Interviewer: The binder covers a patch of helices, loops and strands on a SUKH-4 immunity protein from Catenulispora acidiphila.

The target sequence is: MSAVIGMHRYPQEYVATVRAADARDYLVTTGLPEQSSIFVAAEGGELSAGGRDLLQVSDAENGGSYFIDRDSGEIMLWDGELGNLVYVNASPRQFGESVAIFEEATAGSSQDEAEEIAARLRVELETLDPSALRDETGFWQSLLMDVSIGDYADDDE

The starting binder, a 91-residue helical minibinder, is: MERDRDRRMAELAAFFFRHFRRLRGLRERLAAMSPEDAVQAMRAHLEDMRAEVARRLRDAEARRDRRAIRELKKELRRIEAMLRVLERFRR

Predicted starting complex, target first:
């Protein structure tokens, strides 16, 4: 990828309650992608679920939104349709980098390339964050299935 | 061990419904089943869908409807991918 991805830096006062210091510092100094096909940065919400103290980092489009765990720095998705938490990444750095790799891999891709792209993307995502692919049914596994069947490829028609 | 199995089943069900939204009416029934029975029910529904998609694909191929062929092949790939996930979970 040669395009610059715009980053949303979170205000210090917004993330001050994130007790995972490295995660908090990353959100302030680097931030997360402003907008992508799978993530739109936003502020404003909190959630207590699954024994986790969560701070919103994305909008709530389509009934789901991403959160950071204030204690661990882990990134979670709240799936509003199913009413459950889904594990995403061990840190906001790994998440932001994973989103960037995903966007680069799928941009301008064709239906014929979909399975190869998914296989290559799987290796890259696992290298970046082994925890993201530890469970076969996790967030990134679900997204990789969508890539492999062509959901993120250009329609030739 | 039991807690881990229950967690895995809940995650599998959520994964299944993320990819097959039209089957979400089964959610409560699946939750009331044993894990083994729930996997078999998911599999049975997918097998029925596969047969129907295959019939529609043959019809679309006969009509040379390129858009329909592409979409039906995608759906078939989605069904096959989920069946592979379910097969590994049965262990």
């Amino acid at each position: 990828m040669s395009a610059v991805i715009g980053m949303h830096r979170y205000p210090q006062e917004y993330v001050a309650t994130v007790r995972a210091a490295d995660a908090r510092d990353y959100l302030v100094t680097t931030g997360l992608p402003e907008q992508s096909s799978i993530f739109v940065a936003a502020e404003g919400g909190e959630l207590s679920a699954g024994g986790r103290d969560l701070l919103q980092v994305s909008d709530a489009e389509n009934g789901g939104s991403y959160f950071i765990d204030r204690d661990s720095g882990e990134i979670m998705l709240w799936d509003g349709e199913l009413g459950n938490l889904v594990y995403v990444n061990a840190s906001p750095r790994q998440f932001g980098e994973s989103v960037a790799i995903f966007e680069e891999a799928t941009a301008g891709s064709s239906q014929d390339e979909a399975e190869e792209i998914a296989a290559r993307l799987r290796v890259e995502l696992e290298t970046l964050d082994p925890s993201a692919l530890r469970d076969e049914t996790g967030f990134w596994q679900s997204l990789l299935m969508d890539v492999s069947i062509g959901d993120y490829a250009d329609d030739d028609e | 061990m039991e807690r881990d199995r229950d967690r895995r089943m809940a995650e599998l069900a959520a994964f299944f419904f993320r990819h097959f939204r039209r089957l979400r009416g089964l959610r409560e029934r699946l939750a009331a089943m044993s894990p083994e029975d729930a996997v078999q029910a998911m599999r049975a529904h997918l097998e029925d869908m596969r047969a129907e998609v295959a019939r529609r694909l043959r019809d679309a191929e006969a009509r040379r409807d390129r858009r329909a062929i592409r979409e039906l092949k995608k759906e078939l790939r989605r069904i096959e991918a989920m069946l592979r996930v379910l097969e590994r979970f049965r262990r």

What is that surface like?

Designer: It mixes exposed hydrophobic side chains, such as the target's Met145 and Ile149, with loops rich in acids. Every structure and binding outcome here is computed, and none is measured. Each round mutates the parent, meaning the best design so far.

Interviewer: Round one is R27L with R78Y. The binder's Arg27 hydrogen-bonds to the target's Leu82 backbone, while Arg78 lies against Ile149 and forms a salt bridge with Asp151. Do these mutations improve binding, or are they a liability?

Designer: They are a large predicted liability. No reliable bound arrangement emerges, so new contacts are unknown. Removing two positive charges beside an acidic surface may be the cause.

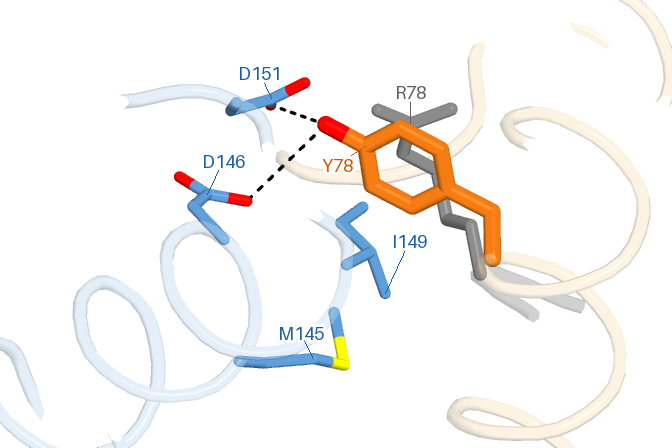
R78Y near the target's Met145, Asp146, Ile149 and Asp151, with the old side chain gray, the new one orange and target residues blue. Only one of the repeated predictions is pictured each time, with dashes for its possible hydrogen bonds; the text counts only contacts that most of the models share.

Interviewer: Next, R27P changes that same arginine, and A38G changes an alanine with no lasting target contact. Is this an improvement over the parent?

Designer: No, it's predicted to be a big step backward. Pro27 only grazes the target's Leu82, without the hydrogen bond. Proline and glycine can also destabilize helices.

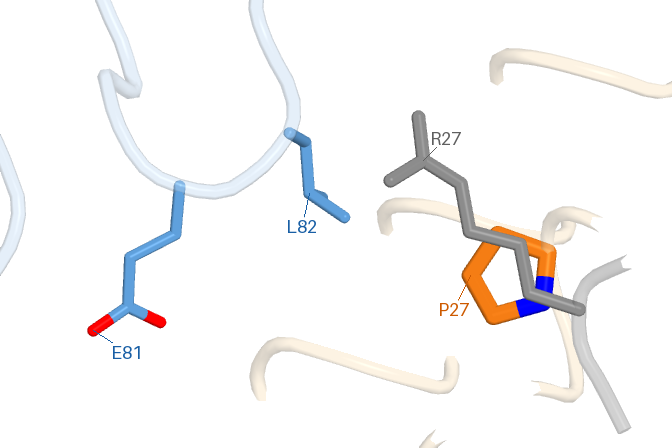
R27P near the target's Glu81 and Leu82.

Interviewer: The binder's Ala14 skims the target's Leu82 and Asn84, and Ala81 rests on Met145. With A14Y and A81L, how would it fare?

Designer: Likely better, by the prediction, so this becomes the parent. Tyr14 reaches the target's Leu77, Val86, Gly138 and Phe139, and Leu81 keeps the Met145 contact. The ring probably fills hydrophobic space that alanine leaves empty, though either mutation could contribute.

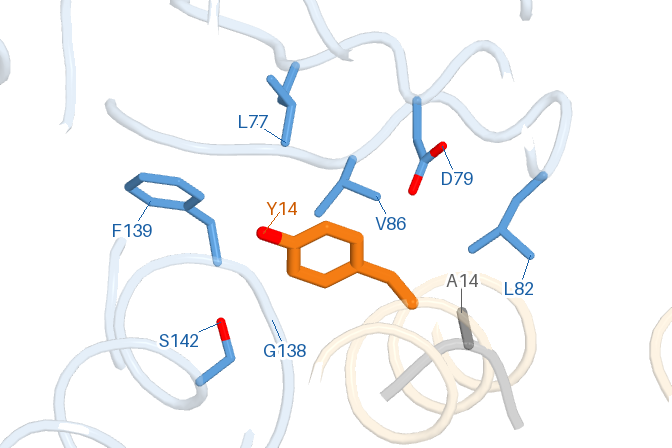
A14Y among the target's Leu77, Val86, Gly138 and Phe139.

Interviewer: The binder's Ala10 just brushes the target's Asn84, as Leu12 does Thr137. Is A10E with L12A an upgrade?

Designer: Yes, a predicted upgrade, and both mutations join the parent. Glu10 hydrogen-bonds to the target's Asn84, while Ala12 stays marginal. The binder's Arg7 now meets the target's Tyr87 and Ser131 backbone, and Glu11 makes a backbone-to-backbone hydrogen bond with Gly138. The pair seems to seat the first helix better.

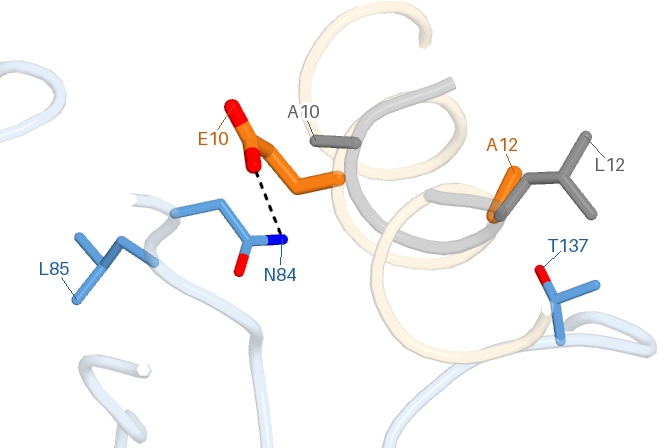
A10E and L12A near the target's Asn84, Leu85 and Thr137.

Interviewer: If we introduce A12I at that marginal position, and L81A where leucine meets the target's Met145, should we expect improvement?

Designer: No, expect a steep decline. Ile12 still hardly reaches the target's Thr137 and Ala81 still touches Met145, but the binder's Arg7 loses Tyr87 and Ser131. Less cover over Met145 or extra bulk at position 12 could be responsible.

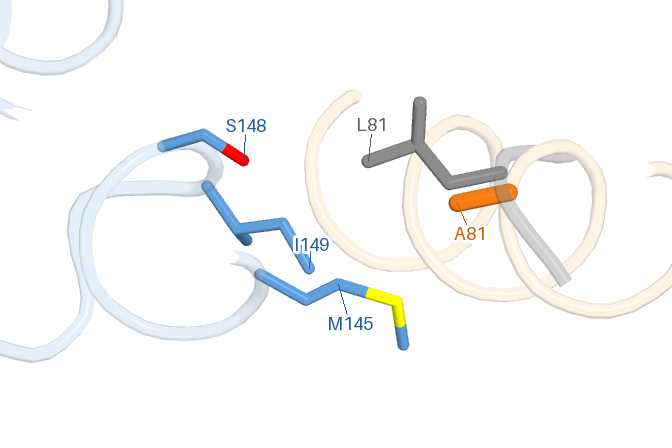
L81A near the target's Met145, Ser148 and Ile149.

Interviewer: The binder's Tyr14 sits among the target's Leu77, Val86, Phe139 and Ser142, and Val85 grazes Glu136 and Thr137. Is binding lost with Y14M and V85H?

Designer: Yes, predicted binding declines. His85 meets the target's Glu136, but Met14 trades the tyrosine's neighbors for Asn84. A flexible chain may fill that hydrophobic site less well than a ring.

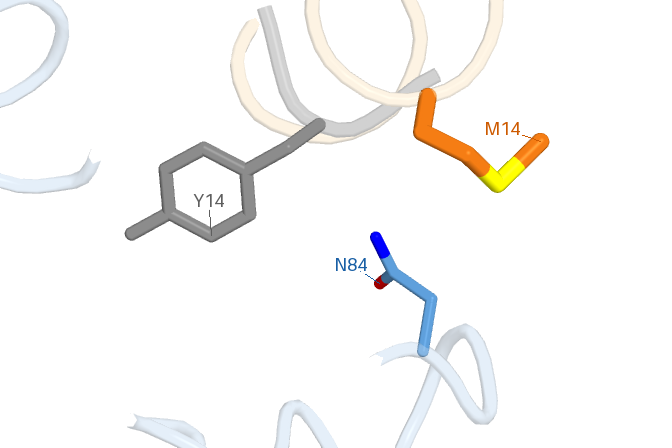
Y14M near the target's Asn84, with the old binder laid onto the new pose.

Interviewer: Now E11K with R67Q. The binder's Glu11 lies against the target's Thr137, Gly138 and similarly charged Asp135, while Arg67 has no regular partner. Help or liability?

Designer: Neither; the prediction is neutral, and the parent stays. Lys11 only skims the target's Thr137, and Gln67 remains unengaged. Relief from charge repulsion may offset the lost contacts.

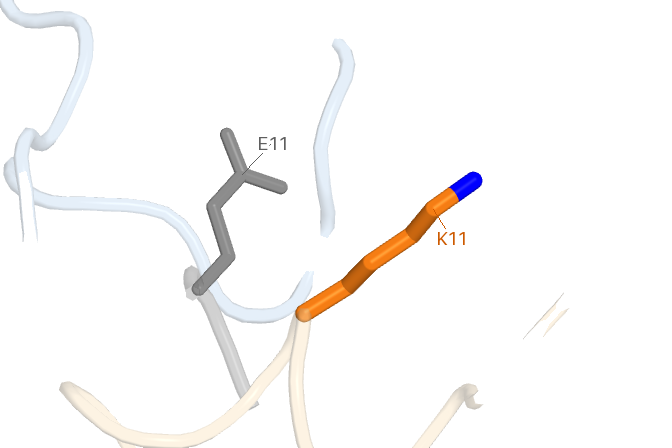
E11K, with the old binder laid onto the new pose and no target residue close enough to draw.

Interviewer: The binder's Lys74 hydrogen-bonds to the target's Gly150 backbone, and Val85 sits at the interface's fringe. Does K74R with V85L improve on the parent?

Designer: No, it's a long step backward in the prediction. Arg74 gives up that bond but reaches the target's Gln111, Ile149 and Asp155, and Leu85 meets Thr137. Meanwhile the binder's Arg7 and Glu11 lose hydrogen bonds, so the larger side chains may disturb the overall seating.

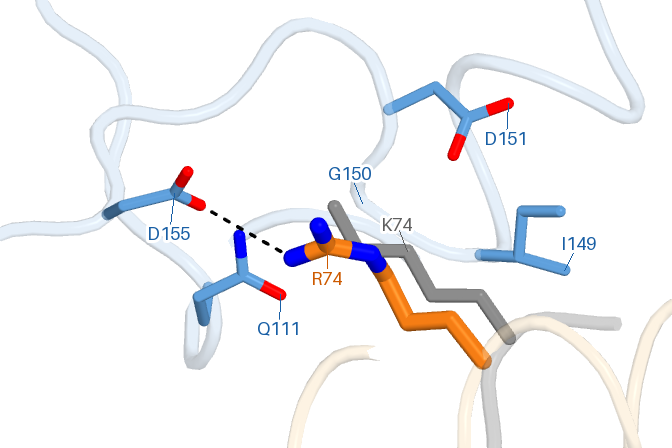
K74R near the target's Gln111, Ile149, Gly150 and Asp155.

Interviewer: Suppose K74R comes with F17A instead, replacing a phenylalanine that only brushes the target's Leu82. How would that fare?

Designer: Much worse than the parent, as modelled. Ala17 touches the target's Leu82, and Arg74 again swaps its Gly150 bond for one to Gln111. That casts suspicion on K74R, though it never appears alone.

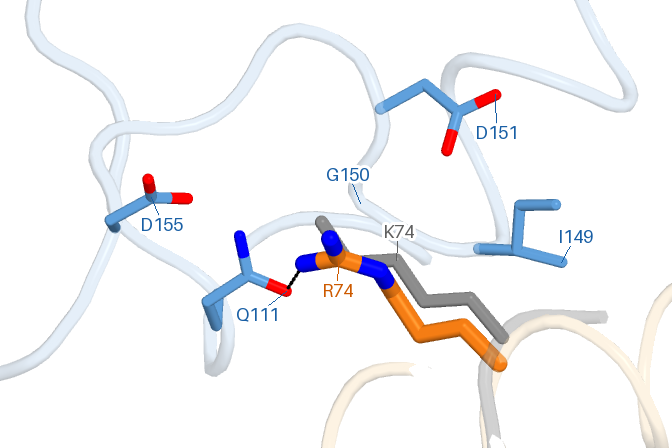
K74R near the target's Gln111, Gly150 and Asp151.

Interviewer: E11G removes the binder's acid beside the target's Asp135, and F89L changes a residue grazing Glu136 and Thr137. Is that an upgrade?

Designer: No, more of a predicted sidegrade, so it isn't kept. Leu89 meets the target's Glu136, and Gly11 retains the backbone bond to Gly138. The glutamate side chain appears dispensable.

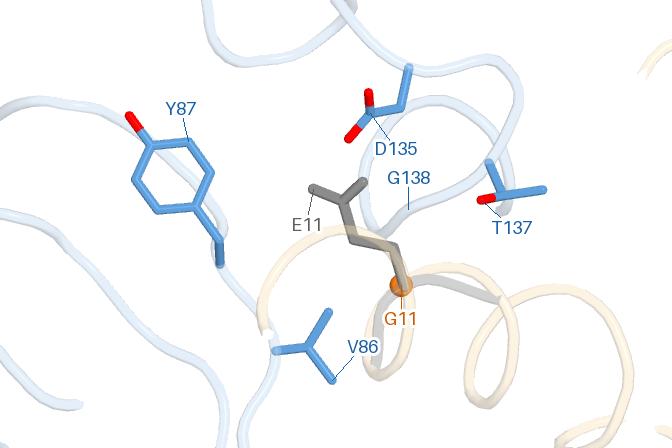
E11G near the target's Asp135, Thr137 and Gly138.

Interviewer: The binder's Phe16 hardly reaches the target's Thr137, and Arg27 bonds to the Leu82 backbone. Should we expect improvement from F16N with R27Y?

Designer: No, expect a sharp decline. The binder shifts, Tyr27 has no stable contact, and Asn16 merely skims the target around Thr137. Losing arginine's hydrogen bond may matter, as in the earlier changes at position 27, and Phe16 may support the binder's own fold.

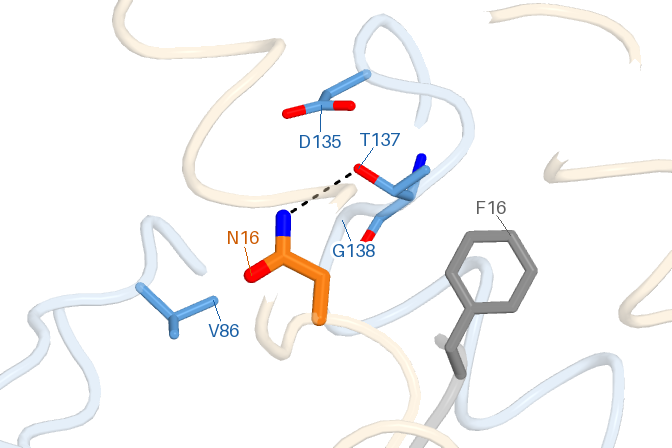
F16N near the target's Val86, Asp135, Thr137 and Gly138, with the old binder laid onto the new pose.

Interviewer: The binder's Phe15 spans the target's Thr137, Gln141, Ser142 and Met145, and Leu81 also meets Met145. Is binding lost with F15H and L81Y?

Designer: Yes, predicted binding falls heavily. His15 gains a hydrogen bond to the target's Gly138 backbone but leaves Met145, which Tyr81 still touches. More polar rings probably suit this hydrophobic spot poorly.

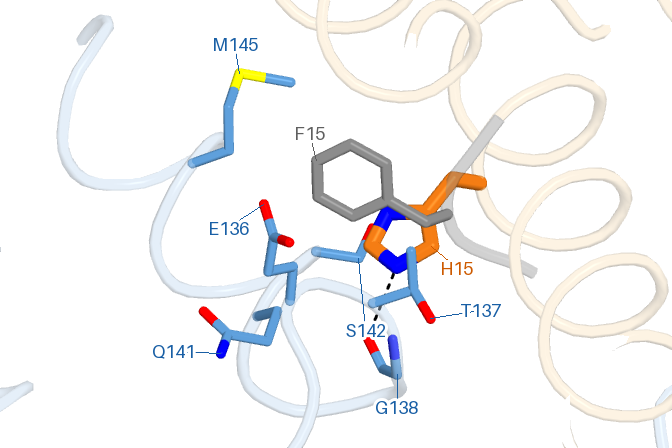
F15H near the target's Thr137, Gly138, Gln141, Ser142 and Met145.

Interviewer: E11T changes the binder's residue bonded to the target's Gly138, and M82L changes another neighbor of Met145. Benefit or liability?

Designer: A large predicted liability. Thr11 loses the backbone bond and Leu82 of the binder keeps its contact. Lysine at position 11 loses that bond without a predicted penalty, so contacts alone don't explain this.

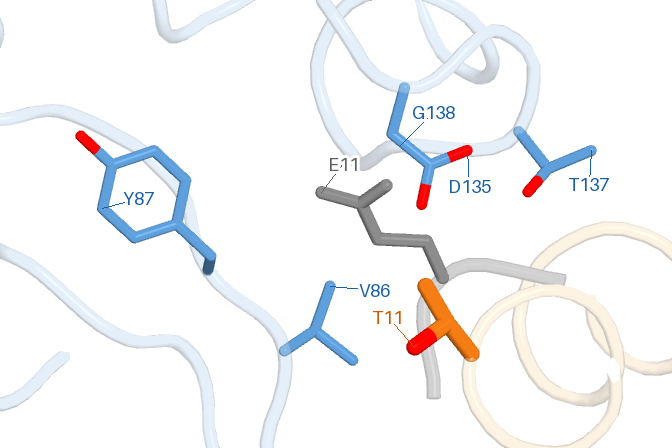
E11T near the target's Asp135, Thr137 and Gly138.

Interviewer: The binder's Lys74 bonds to the target's Gly150. Arg78 lies across Met145 and Ile149, with salt bridges to Asp146 and Asp151. Is K74H with R78A an improvement?

Designer: No, the prediction is a major setback. His74 touches the target's Ile149 without the Gly150 bond, and Ala78 scarcely reaches Met145. The loss probably reflects how well long, positive side chains both cover hydrophobic residues and reach nearby acids.

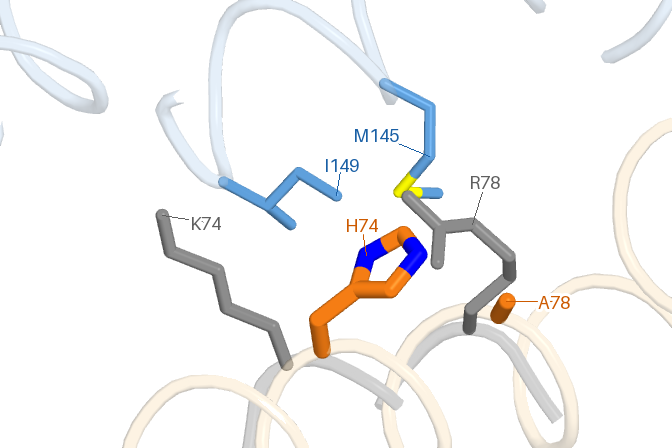
K74H and R78A near the target's Met145 and Ile149, with the old binder laid onto the new pose.

Interviewer: E11D shortens the binder's acid beside the target's Asp135, and F15V replaces the ring reaching Gln141 and Met145. How would that fare?

Designer: Far worse, by the prediction. Asp11 stays near the target's like-charged Asp135 and loses the Gly138 backbone bond. Val15 reaches neither Gln141 nor Met145, suggesting it is too small.

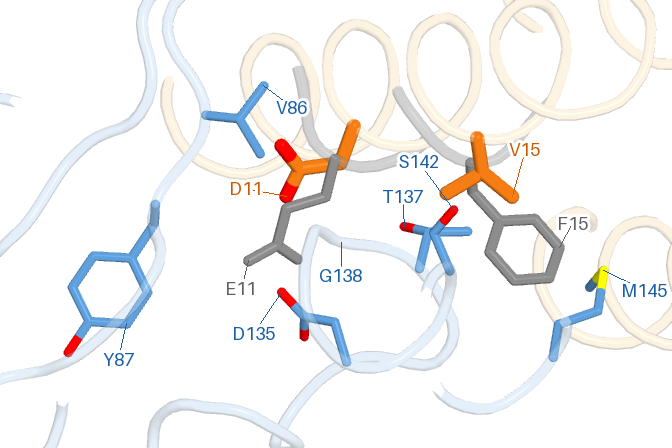
F15V and E11D near the target's Asp135, Thr137, Gly138, Ser142 and Met145.

Interviewer: Which design comes out best overall?

Designer: The round-four parent, carrying A10E, L12A, A14Y and A81L. It is predicted to bind better than the start, with a confidently modelled interface.

Its sequence is: MERDRDRRMEEAAYFFFRHFRRLRGLRERLAAMSPEDAVQAMRAHLEDMRAEVARRLRDAEARRDRRAIRELKKELRRIELMLRVLERFRR

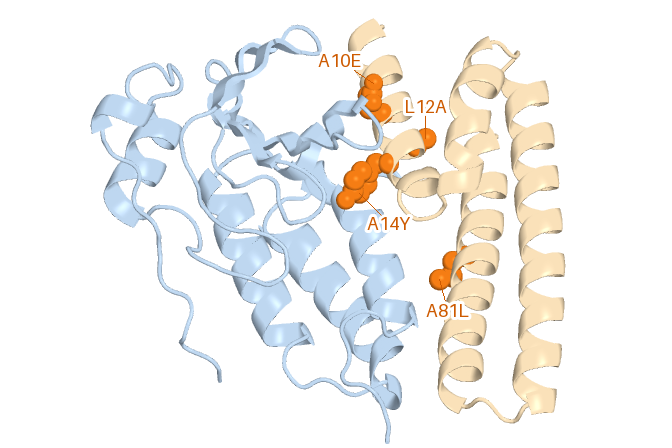
The final complex, with the target pale blue, the binder pale orange and side chains that differ from the start as orange spheres.

Interviewer: What does this target want from a binder?

Designer: Mutations come in pairs, so individual preferences are inferences. The predictions favor aromatic Tyr14 against the target's Leu77, Val86 and Phe139, with hydrophobic Phe15, Leu81 and Met82 around Met145. They favor the binder's Glu10 bonding to the target's Asn84, Arg27 to the Leu82 backbone, and Lys74 to the Gly150 backbone. The binder's Arg7, Arg18, Arg24, Arg77, Arg78 and Arg88 pair with the target's acids.

Position 11 of the binder accepts lysine or glycine, though variants with threonine or aspartate there fare poorly. The predictions argue against losing the rings at 14 and 15, replacing Arg27, Lys74 or Arg78, and swapping Leu81 for alanine or tyrosine.